Our target is an AAA ATPase from Halococcus thailandensis, possibly just one domain of it, with this sequence: MLRTGRFSEKIEVPPPAADTRIALFDAHLSAPVDGIDPEAIGARTDGFVASDMANVAERSARKAMQRAKSETGSGEVTQQDVMEAVSEVDSGQ

The binder is an antibody Fv, which starts out as follows: VH: EVQLVQSGAEVKKPGESLNISCKASGYTFPYYWLAWVRQLPGKGLEWMGIINPILEDIRYSPSFQGQVTISADKSISTAYLQWRSLKASDSAVYYCARAKNKLSAFDLWGRGTLVTVSS VL: QSVLTQPPSVSGAPGQRVTISCAGSSSNIGAGNSVYWYQQLPGTAPKLLIYGNNIRPSGVPDRFSGSKSGTSASLAITGLQAEDEADYYCQSSDSSVPGSAVFGTGTKVTVL

Predicted structure:
Amino acid sequence: MLRTGRFSEKIEVPPPAADTRIALFDAHLSAPVDGIDPEAIGARTDGFVASDMANVAERSARKAMQRAKSETGSGEVTQQDVMEAVSEVDSGQ
Amino acid sequence: EVQLVQSGAEVKKPGESLNISCKASGYTFPYYWLAWVRQLPGKGLEWMGIINPILEDIRYSPSFQGQVTISADKSISTAYLQWRSLKASDSAVYYCARAKNKLSAFDLWGRGTLVTVSS
Amino acid sequence: QSVLTQPPSVSGAPGQRVTISCAGSSSNIGAGNSVYWYQQLPGTAPKLLIYGNNIRPSGVPDRFSGSKSGTSASLAITGLQAEDEADYYCQSSDSSVPGSAVFGTGTKVTVL
Repeated sequence: MLRTGRFSEKIEVPPPAADTRIALFDAHLSAPVDGIDPEAIGARTDGFVASDMANVAERSARKAMQRAKSETGSGEVTQQDVMEAVSEVDSGQ
Repeated sequence: EVQLVQSGAEVKKPGESLNISCKASGYTFPYYWLAWVRQLPGKGLEWMGIINPILEDIRYSPSFQGQVTISADKSISTAYLQWRSLKASDSAVYYCARAKNKLSAFDLWGRGTLVTVSS
Repeated sequence: QSVLTQPPSVSGAPGQRVTISCAGSSSNIGAGNSVYWYQQLPGTAPKLLIYGNNIRPSGVPDRFSGSKSGTSASLAITGLQAEDEADYYCQSSDSSVPGSAVFGTGTKVTVL
């Protein structure tokens, strides 16, 4: 938890908590979802900041869109799309 | 049991305030969006707005912006639809509905709350 | 608020096929947004029937099917049965109002 108050006249902002990371992912996602496990997303994104969660959402949507172009389907984001996107962001890809 | 339980029918007069509720059970309430949908007598479904309980991100239909207030209390897994001053034209059935995200289908619906506003 | 246009009613005899059109625009279905379908039996809440344009949730019979093309979508009911008599609504999102849902005008299915 961030300790507020007068220490070196600087307030350190911690990475968002798991619930907030899940909500940030969802807020940035531009596609509907099928079979998403929000708790697994939270568990796999420890230390991710808001821009990381936006990147995960953007990559996830792109994977679903590419699948829709090459398959019959709705372009719904799956848990596998999200976990692949997390792995890519985590590795700096 | 996964369900949305809505508050009971209301009979009100024009000018009165109203707060109706939608309580979730059987799932992790804050991880889903919760929408309100109006159905006027003999008419179709109208989306009123939607809330993300964690971010408190509320999106209103332009037709309902400023007409109602949507809110949620995560501690009791409950969403609310509120009027400051009811009109006779607010007489309708009001449904709450869950979506996995703001673009997903409404996969869970309450039974509806009948609101009757008459002078 | 934009709307998706559906025929007011369709009818068919038991065992026949009926289709319900859902006409949208470039800001909703034509933007590539998914189409969902709901069944509302008389006096009851809507129930999700089709999501992702053509995916049936568990428990929905395979005689219900959805499709999407261009700015429009369609629901087909084959092997029409008496219990299919209900109101049917399509729904999509509207890209011009982020986070919005847009319902169709509704179609009453009558089984003759």

The site combines helical residues, including D19, I22, A23, D26, P38 and E39, with a loop around V33 and D34 and, further along the chain, E76. Target residues carry no prefix, while H: and L: mark the binder's heavy and light chains, each numbered sequentially. Every structure and binding effect here is computed, and none is measured.

At the outset, CDR-H1 and CDR-H2 face the helices, CDR-H3 lies against the loop, and the light chain reaches D34 and E76. We compare each variant with the parent sequence, meaning the best design so far.

We begin in CDR-H2 with H:N52Q, and the bottom line is improved predicted binding. Glutamine keeps the amide and adds one methylene, but it only grazes A23 and D26, as asparagine does, so the contacts don't explain the gain. The substitution joins the parent sequence.

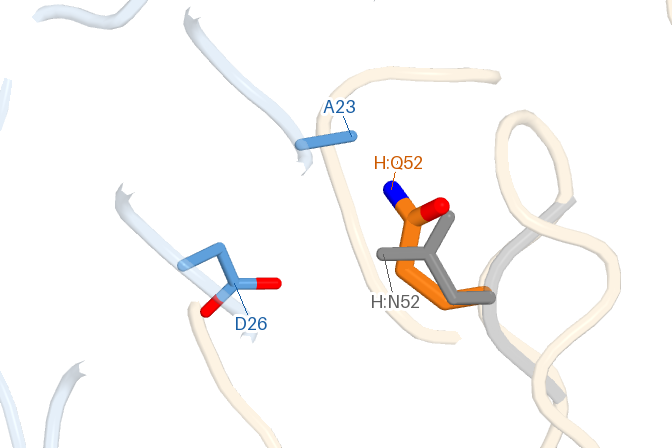
H:N52Q beside A23 and D26, with the old side chain in gray, the new one in orange and target residues in blue. Only one of the repeated predictions is pictured each time, with dashes for its possible hydrogen bonds; a bond that most other predictions lack is treated as absent in the text.

With H:P30T, in CDR-H1, predicted affinity improves over the parent sequence. Proline has no lasting contact with the target, whereas threonine rests against D19 and hydrogen-bonds to it. A small hydroxyl donor suits a carboxylate, which may explain the gain. Meanwhile, H:Y31 gives up its own bond to D19 and picks up A18, and L:Y51 loses its bond to D34. We carry this forward too.

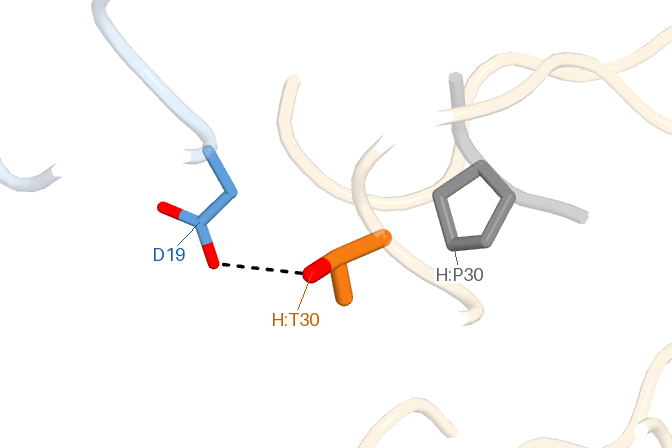
H:P30T next to target residue D19.

After H:S104N, in CDR-H3, binding to the target is expected to fall sharply. Serine hydrogen-bonds to the backbone of V33, while asparagine merely brushes D34, G35 and I36, and L:Y51 comes away from D34. The larger amide probably cannot reproduce serine's close fit against the loop.

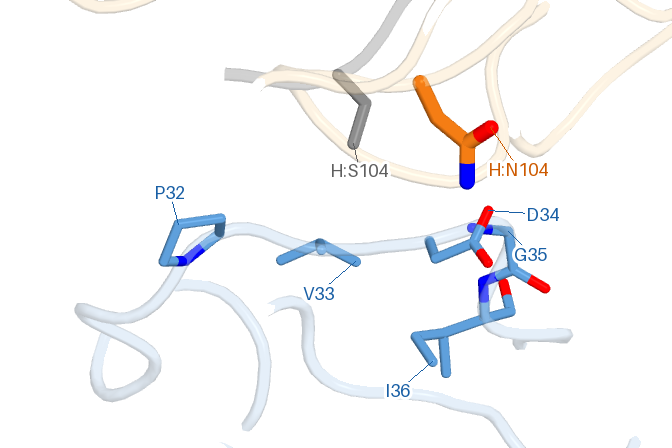
H:S104N along the target loop from P32 to I36.

L:Y36E, in CDR-L1, is predicted to reduce affinity. Tyrosine lies against D34 and hydrogen-bonds to it, but glutamate keeps no stable contact. We have replaced a donor with a negative charge near an aspartate, so repulsion likely adds to the loss.

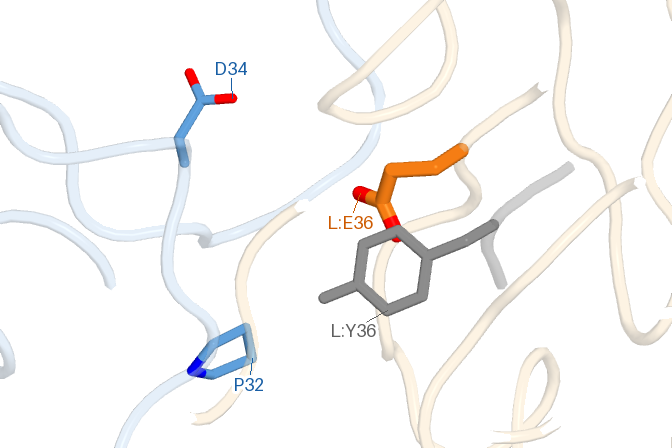
L:Y36E with target residues P32 and D34.

The binder bearing H:Y31E falls far short of the parent sequence in predicted binding. This CDR-H1 tyrosine spreads across A18, D19, I22, P38 and E39. With glutamate, the binder cannot be placed reliably, so we have no new contacts to read. Presumably an acid is a poor replacement for a ring on a nonpolar patch flanked by carboxylates.

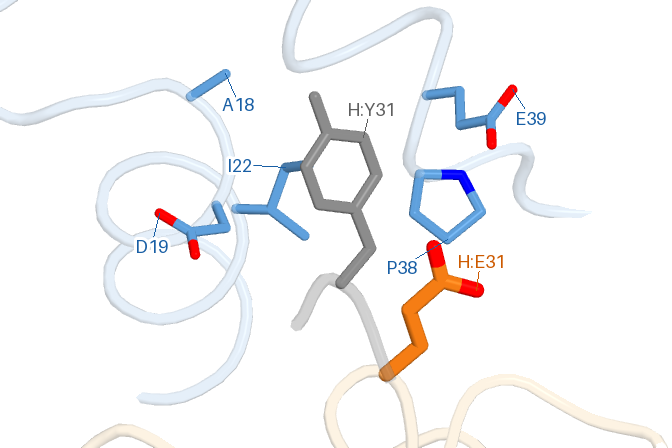
H:Y31E with target residues A18, D19, I22, P38 and E39.

In the H:Y32E+H:S104N variant, modelled recognition of the target is much poorer. In the parent sequence, H:Y32 leans on P38 and H:S104 bonds to the V33 backbone; the variant yields no trustworthy bound arrangement. Since H:S104N is very costly alone, we cannot tell what the glutamate adds.

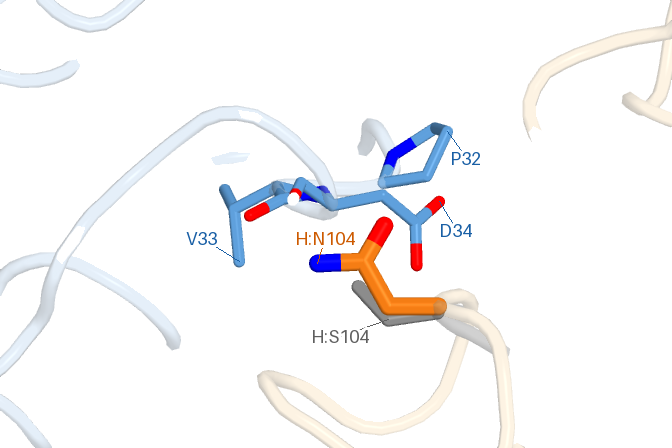
H:S104N near P32, V33 and D34, with the variant superimposed on the earlier design's pose.

For H:T30R, the upshot is essentially unaffected predicted binding. Arginine stays against D19 and replaces the hydrogen bond with a salt bridge. H:Y31 regains its bond to D19, but it and H:Y32 lose some packing, so gains and losses may cancel. Threonine stays in the parent sequence.

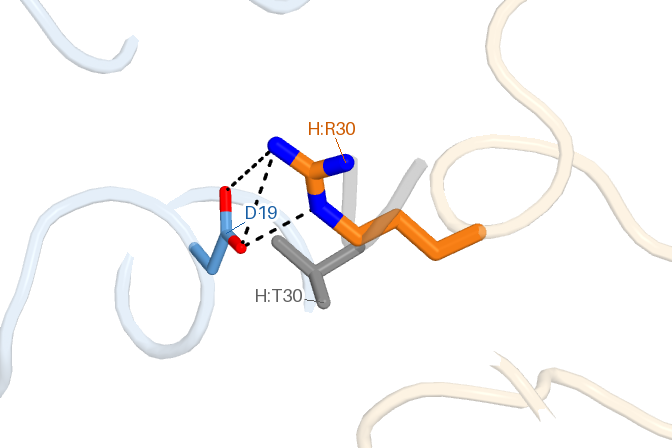
H:T30R beside target residue D19.

With H:Y31R, computed affinity declines steeply. Arginine forms salt bridges with D19 and E39 and still touches I22 and P38, which sounds attractive. But it covers less of the patch than tyrosine, H:T30 loses D19, and H:Y32 loses P38. Complementary charge apparently cannot replace the fit of the ring and its neighbours.

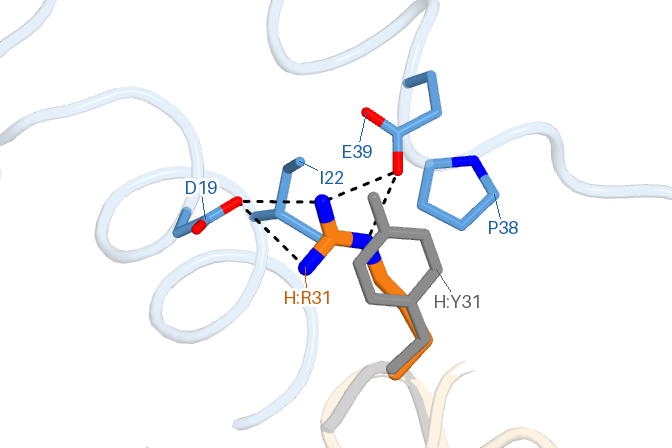
H:Y31R among D19, I22, P38 and E39, with the old binder superimposed on the new pose.

After H:K102R+H:S104T, both in CDR-H3, binding is expected to weaken. Where lysine hardly reaches D26, arginine bonds to it through its own backbone. Threonine sits against V33 and G35 but lacks serine's bond to the V33 backbone. That loss may outweigh the gains, which include new light-chain hydrogen bonds, though we cannot separate the substitutions.

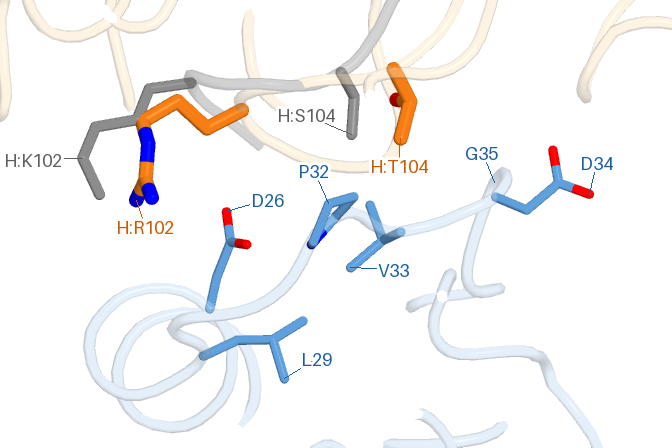
H:K102R+H:S104T with D26, L29 and the target loop from P32 to G35.

H:I54L, in CDR-H2, comes out as strongly affinity-reducing in the prediction. Isoleucine touches D19, and leucine extends that to T20 and A23. However, H:T30 loses its hold on D19 and H:Y31 leaves A18. Moving a side-chain branch seems to disturb the neighbouring CDR, so broader local contact need not make a better interface.

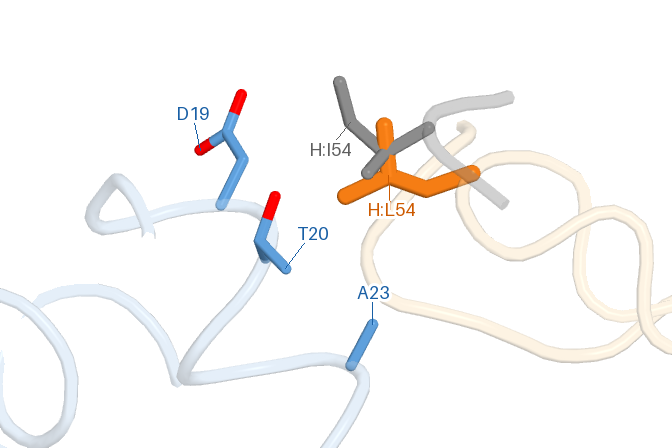
H:I54L beside target residues D19, T20 and A23.

The binder bearing H:Y32L is predicted to underperform the parent sequence. Tyrosine rests on P38, whereas leucine finds no consistent partner, and again H:T30 loses D19 and H:Y31 loses A18. Aromatic rings pair well with proline, and this one may also help position CDR-H1.

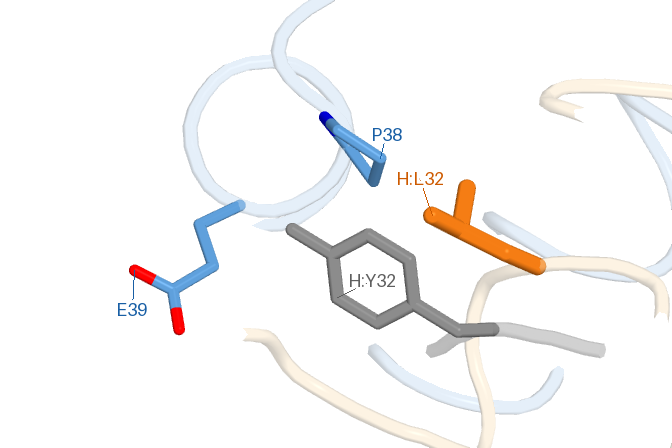
H:Y32L near target residues P38 and E39.

In the H:Y31F variant, predicted recognition is poorer than in the parent sequence. Phenylalanine covers A18, D19, I22, P38 and E39 just as tyrosine does. That points to a role for the missing hydroxyl, although the contacts don't show what it is.

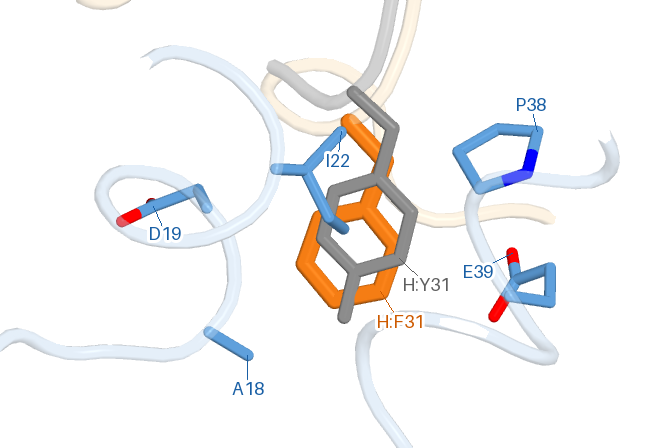
H:Y31F against A18, D19, I22, P38 and E39.

The bottom line on H:Y31I+L:G52R is much poorer predicted binding. Isoleucine keeps most of tyrosine's partners but loses A18. In CDR-L2, glycine only skims E76, while arginine forms a salt bridge with it and lies against D34. Losing the tyrosine is a plausible cost, but neither substitution is tested alone.

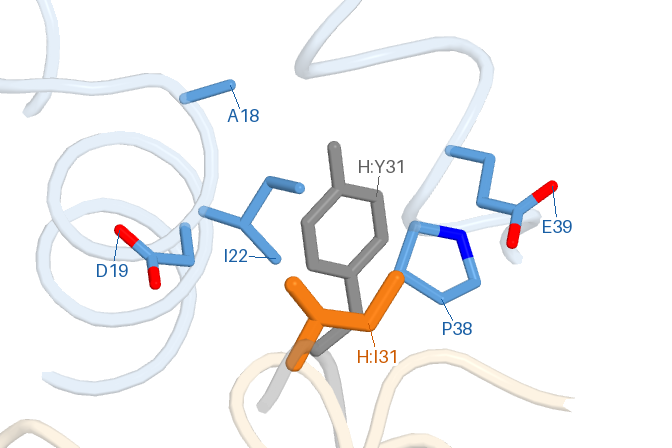
H:Y31I with target residues A18, D19, I22, P38 and E39.

With L:S34Y, in CDR-L1, modelled affinity declines from that of the parent sequence. Serine hydrogen-bonds to E76; tyrosine trades that bond for packing against V33, D34 and E76. This largely acidic corner seems better served by a short polar side chain than a bulky ring.

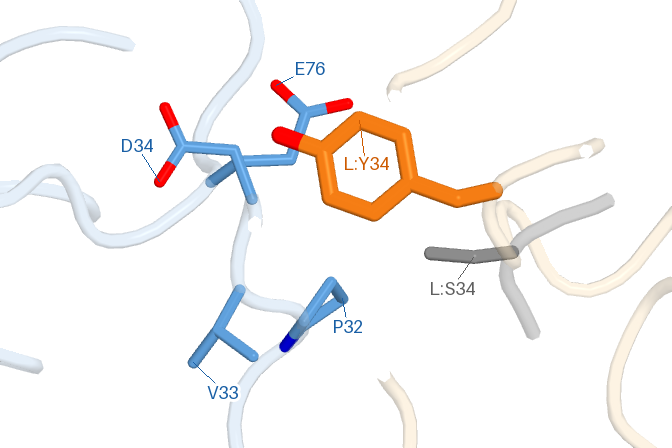
L:S34Y among target residues P32, V33, D34 and E76.

After H:Y31R+H:I54N, binding is expected to be greatly reduced. Arginine again bridges to D19 and E39 while H:T30 and H:Y32 lose their partners. Asparagine only brushes D19 and A23, giving up isoleucine's packing on D19. It does not rescue H:Y31R, which could account for a large drop by itself.

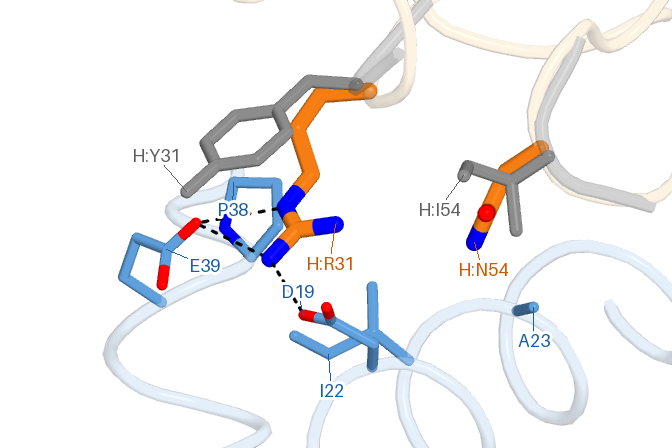
H:Y31R+H:I54N with D19, I22, A23, P38 and E39, the old binder overlaid on the new pose.

H:A105S+L:Y36R is predicted to enhance affinity. In CDR-H3, serine keeps alanine's backbone hydrogen bond to D34 and adds one from its hydroxyl. In CDR-L1, arginine replaces tyrosine's hydrogen bond to D34 with a salt bridge, stays packed against it, and bonds to the V33 backbone. L:S34 now engages D34 as well, and L:Y51 reaches G35. Surrounding this aspartate with donors and a positive charge is the likely benefit, though the credit belongs to the pair. Both enter the parent sequence.

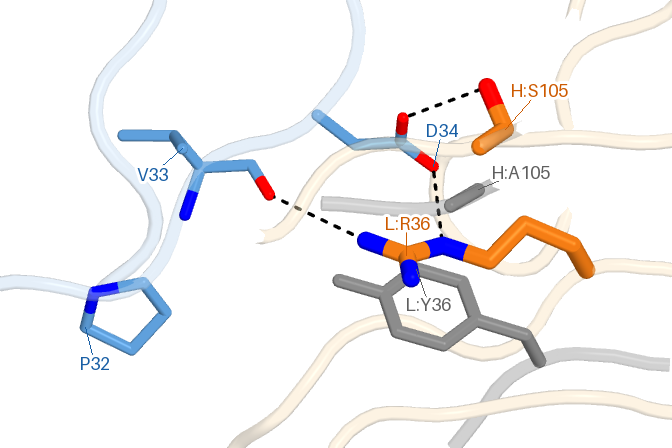
H:A105S+L:Y36R around target residues P32, V33 and D34.

The binder bearing H:Y31A trails this updated parent sequence in predicted binding. Alanine scarcely reaches D19, I22 and P38, so the likely cost is the broad surface that tyrosine covers. The drop is milder than with glutamate or arginine, but those arise from a different parent sequence, so we compare them cautiously.

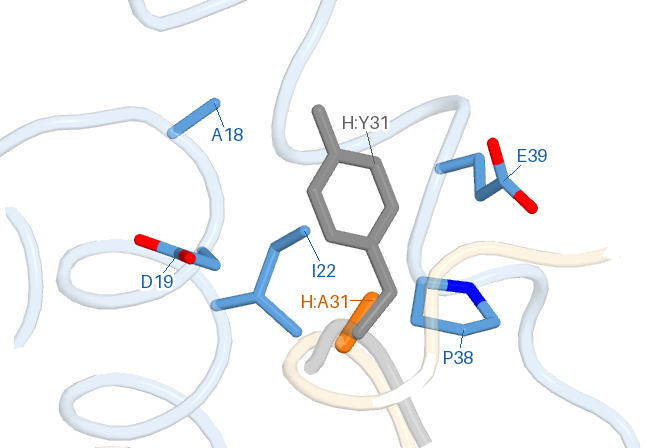
H:Y31A facing A18, D19, I22, P38 and E39.

In the H:K100V variant, computed recognition of the target is far poorer. This CDR-H3 lysine lies along G35 and P38, while valine touches I36 and P38. New hydrogen bonds appear elsewhere, but H:K102 loses the bond from its backbone to D26, and L:S34 lets go of D34. A short, branched residue may shift the interface, and losing a positive charge near so acidic a surface may also hurt.

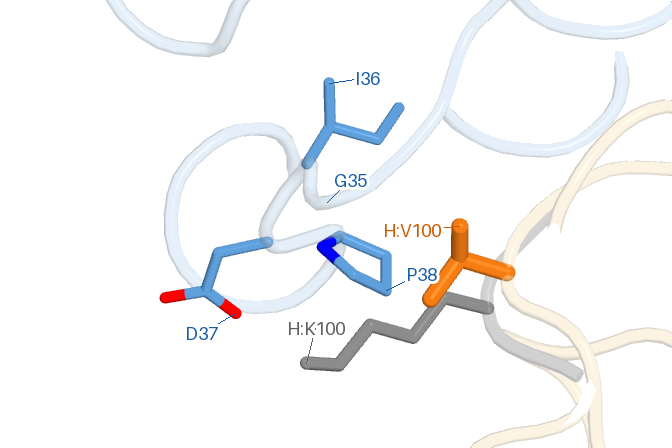
H:K100V beside target residues G35, I36, D37 and P38.

That leaves H:P30T+H:N52Q+H:A105S+L:Y36R as the best design overall, with a confidently modelled interface and far better predicted binding than the start. Here is its sequence: VH: EVQLVQSGAEVKKPGESLNISCKASGYTFTYYWLAWVRQLPGKGLEWMGIIQPILEDIRYSPSFQGQVTISADKSISTAYLQWRSLKASDSAVYYCARAKNKLSSFDLWGRGTLVTVSS VL: QSVLTQPPSVSGAPGQRVTISCAGSSSNIGAGNSVRWYQQLPGTAPKLLIYGNNIRPSGVPDRFSGSKSGTSASLAITGLQAEDEADYYCQSSDSSVPGSAVFGTGTKVTVL

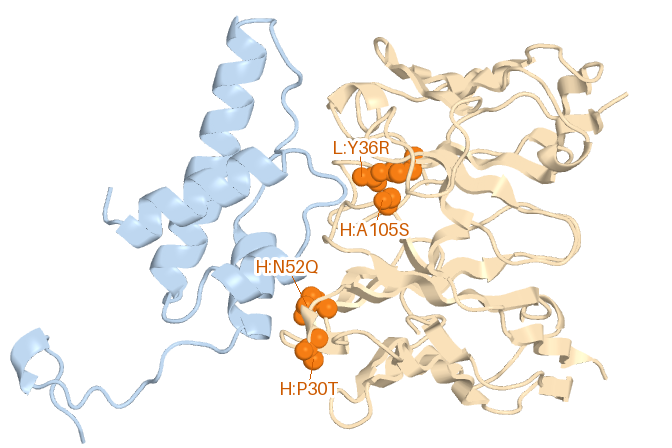
The whole final complex, with the target in pale blue, the binder in pale orange and side chains that differ from the start as orange spheres.

So what does this target want? On the helices, the predictions favor tyrosine at H:31, covering A18, D19, I22, P38 and E39; even phenylalanine falls short. They favor another tyrosine at H:32 for P38 and E39, and a partner for D19 at H:30, where threonine and arginine do about equally well. H:W33 bonds to D26 and H:L55 touches A23, though neither is varied. Isoleucine is preferred to leucine at H:54, and glutamine to asparagine at H:52, the latter for no visible reason.

At the loop, the predictions favor hydrogen-bond donors and positive charge around D34: compact serines at H:104 and L:34, and serine at H:105 together with arginine at L:36. They also favor keeping the long lysine at H:100 beside G35 and P38.

They argue against acidic side chains facing this acidic site, extra bulk at H:104 or L:34, and trading the H:31 ring for salt bridges. Judge each new contact together with what its neighbours give up.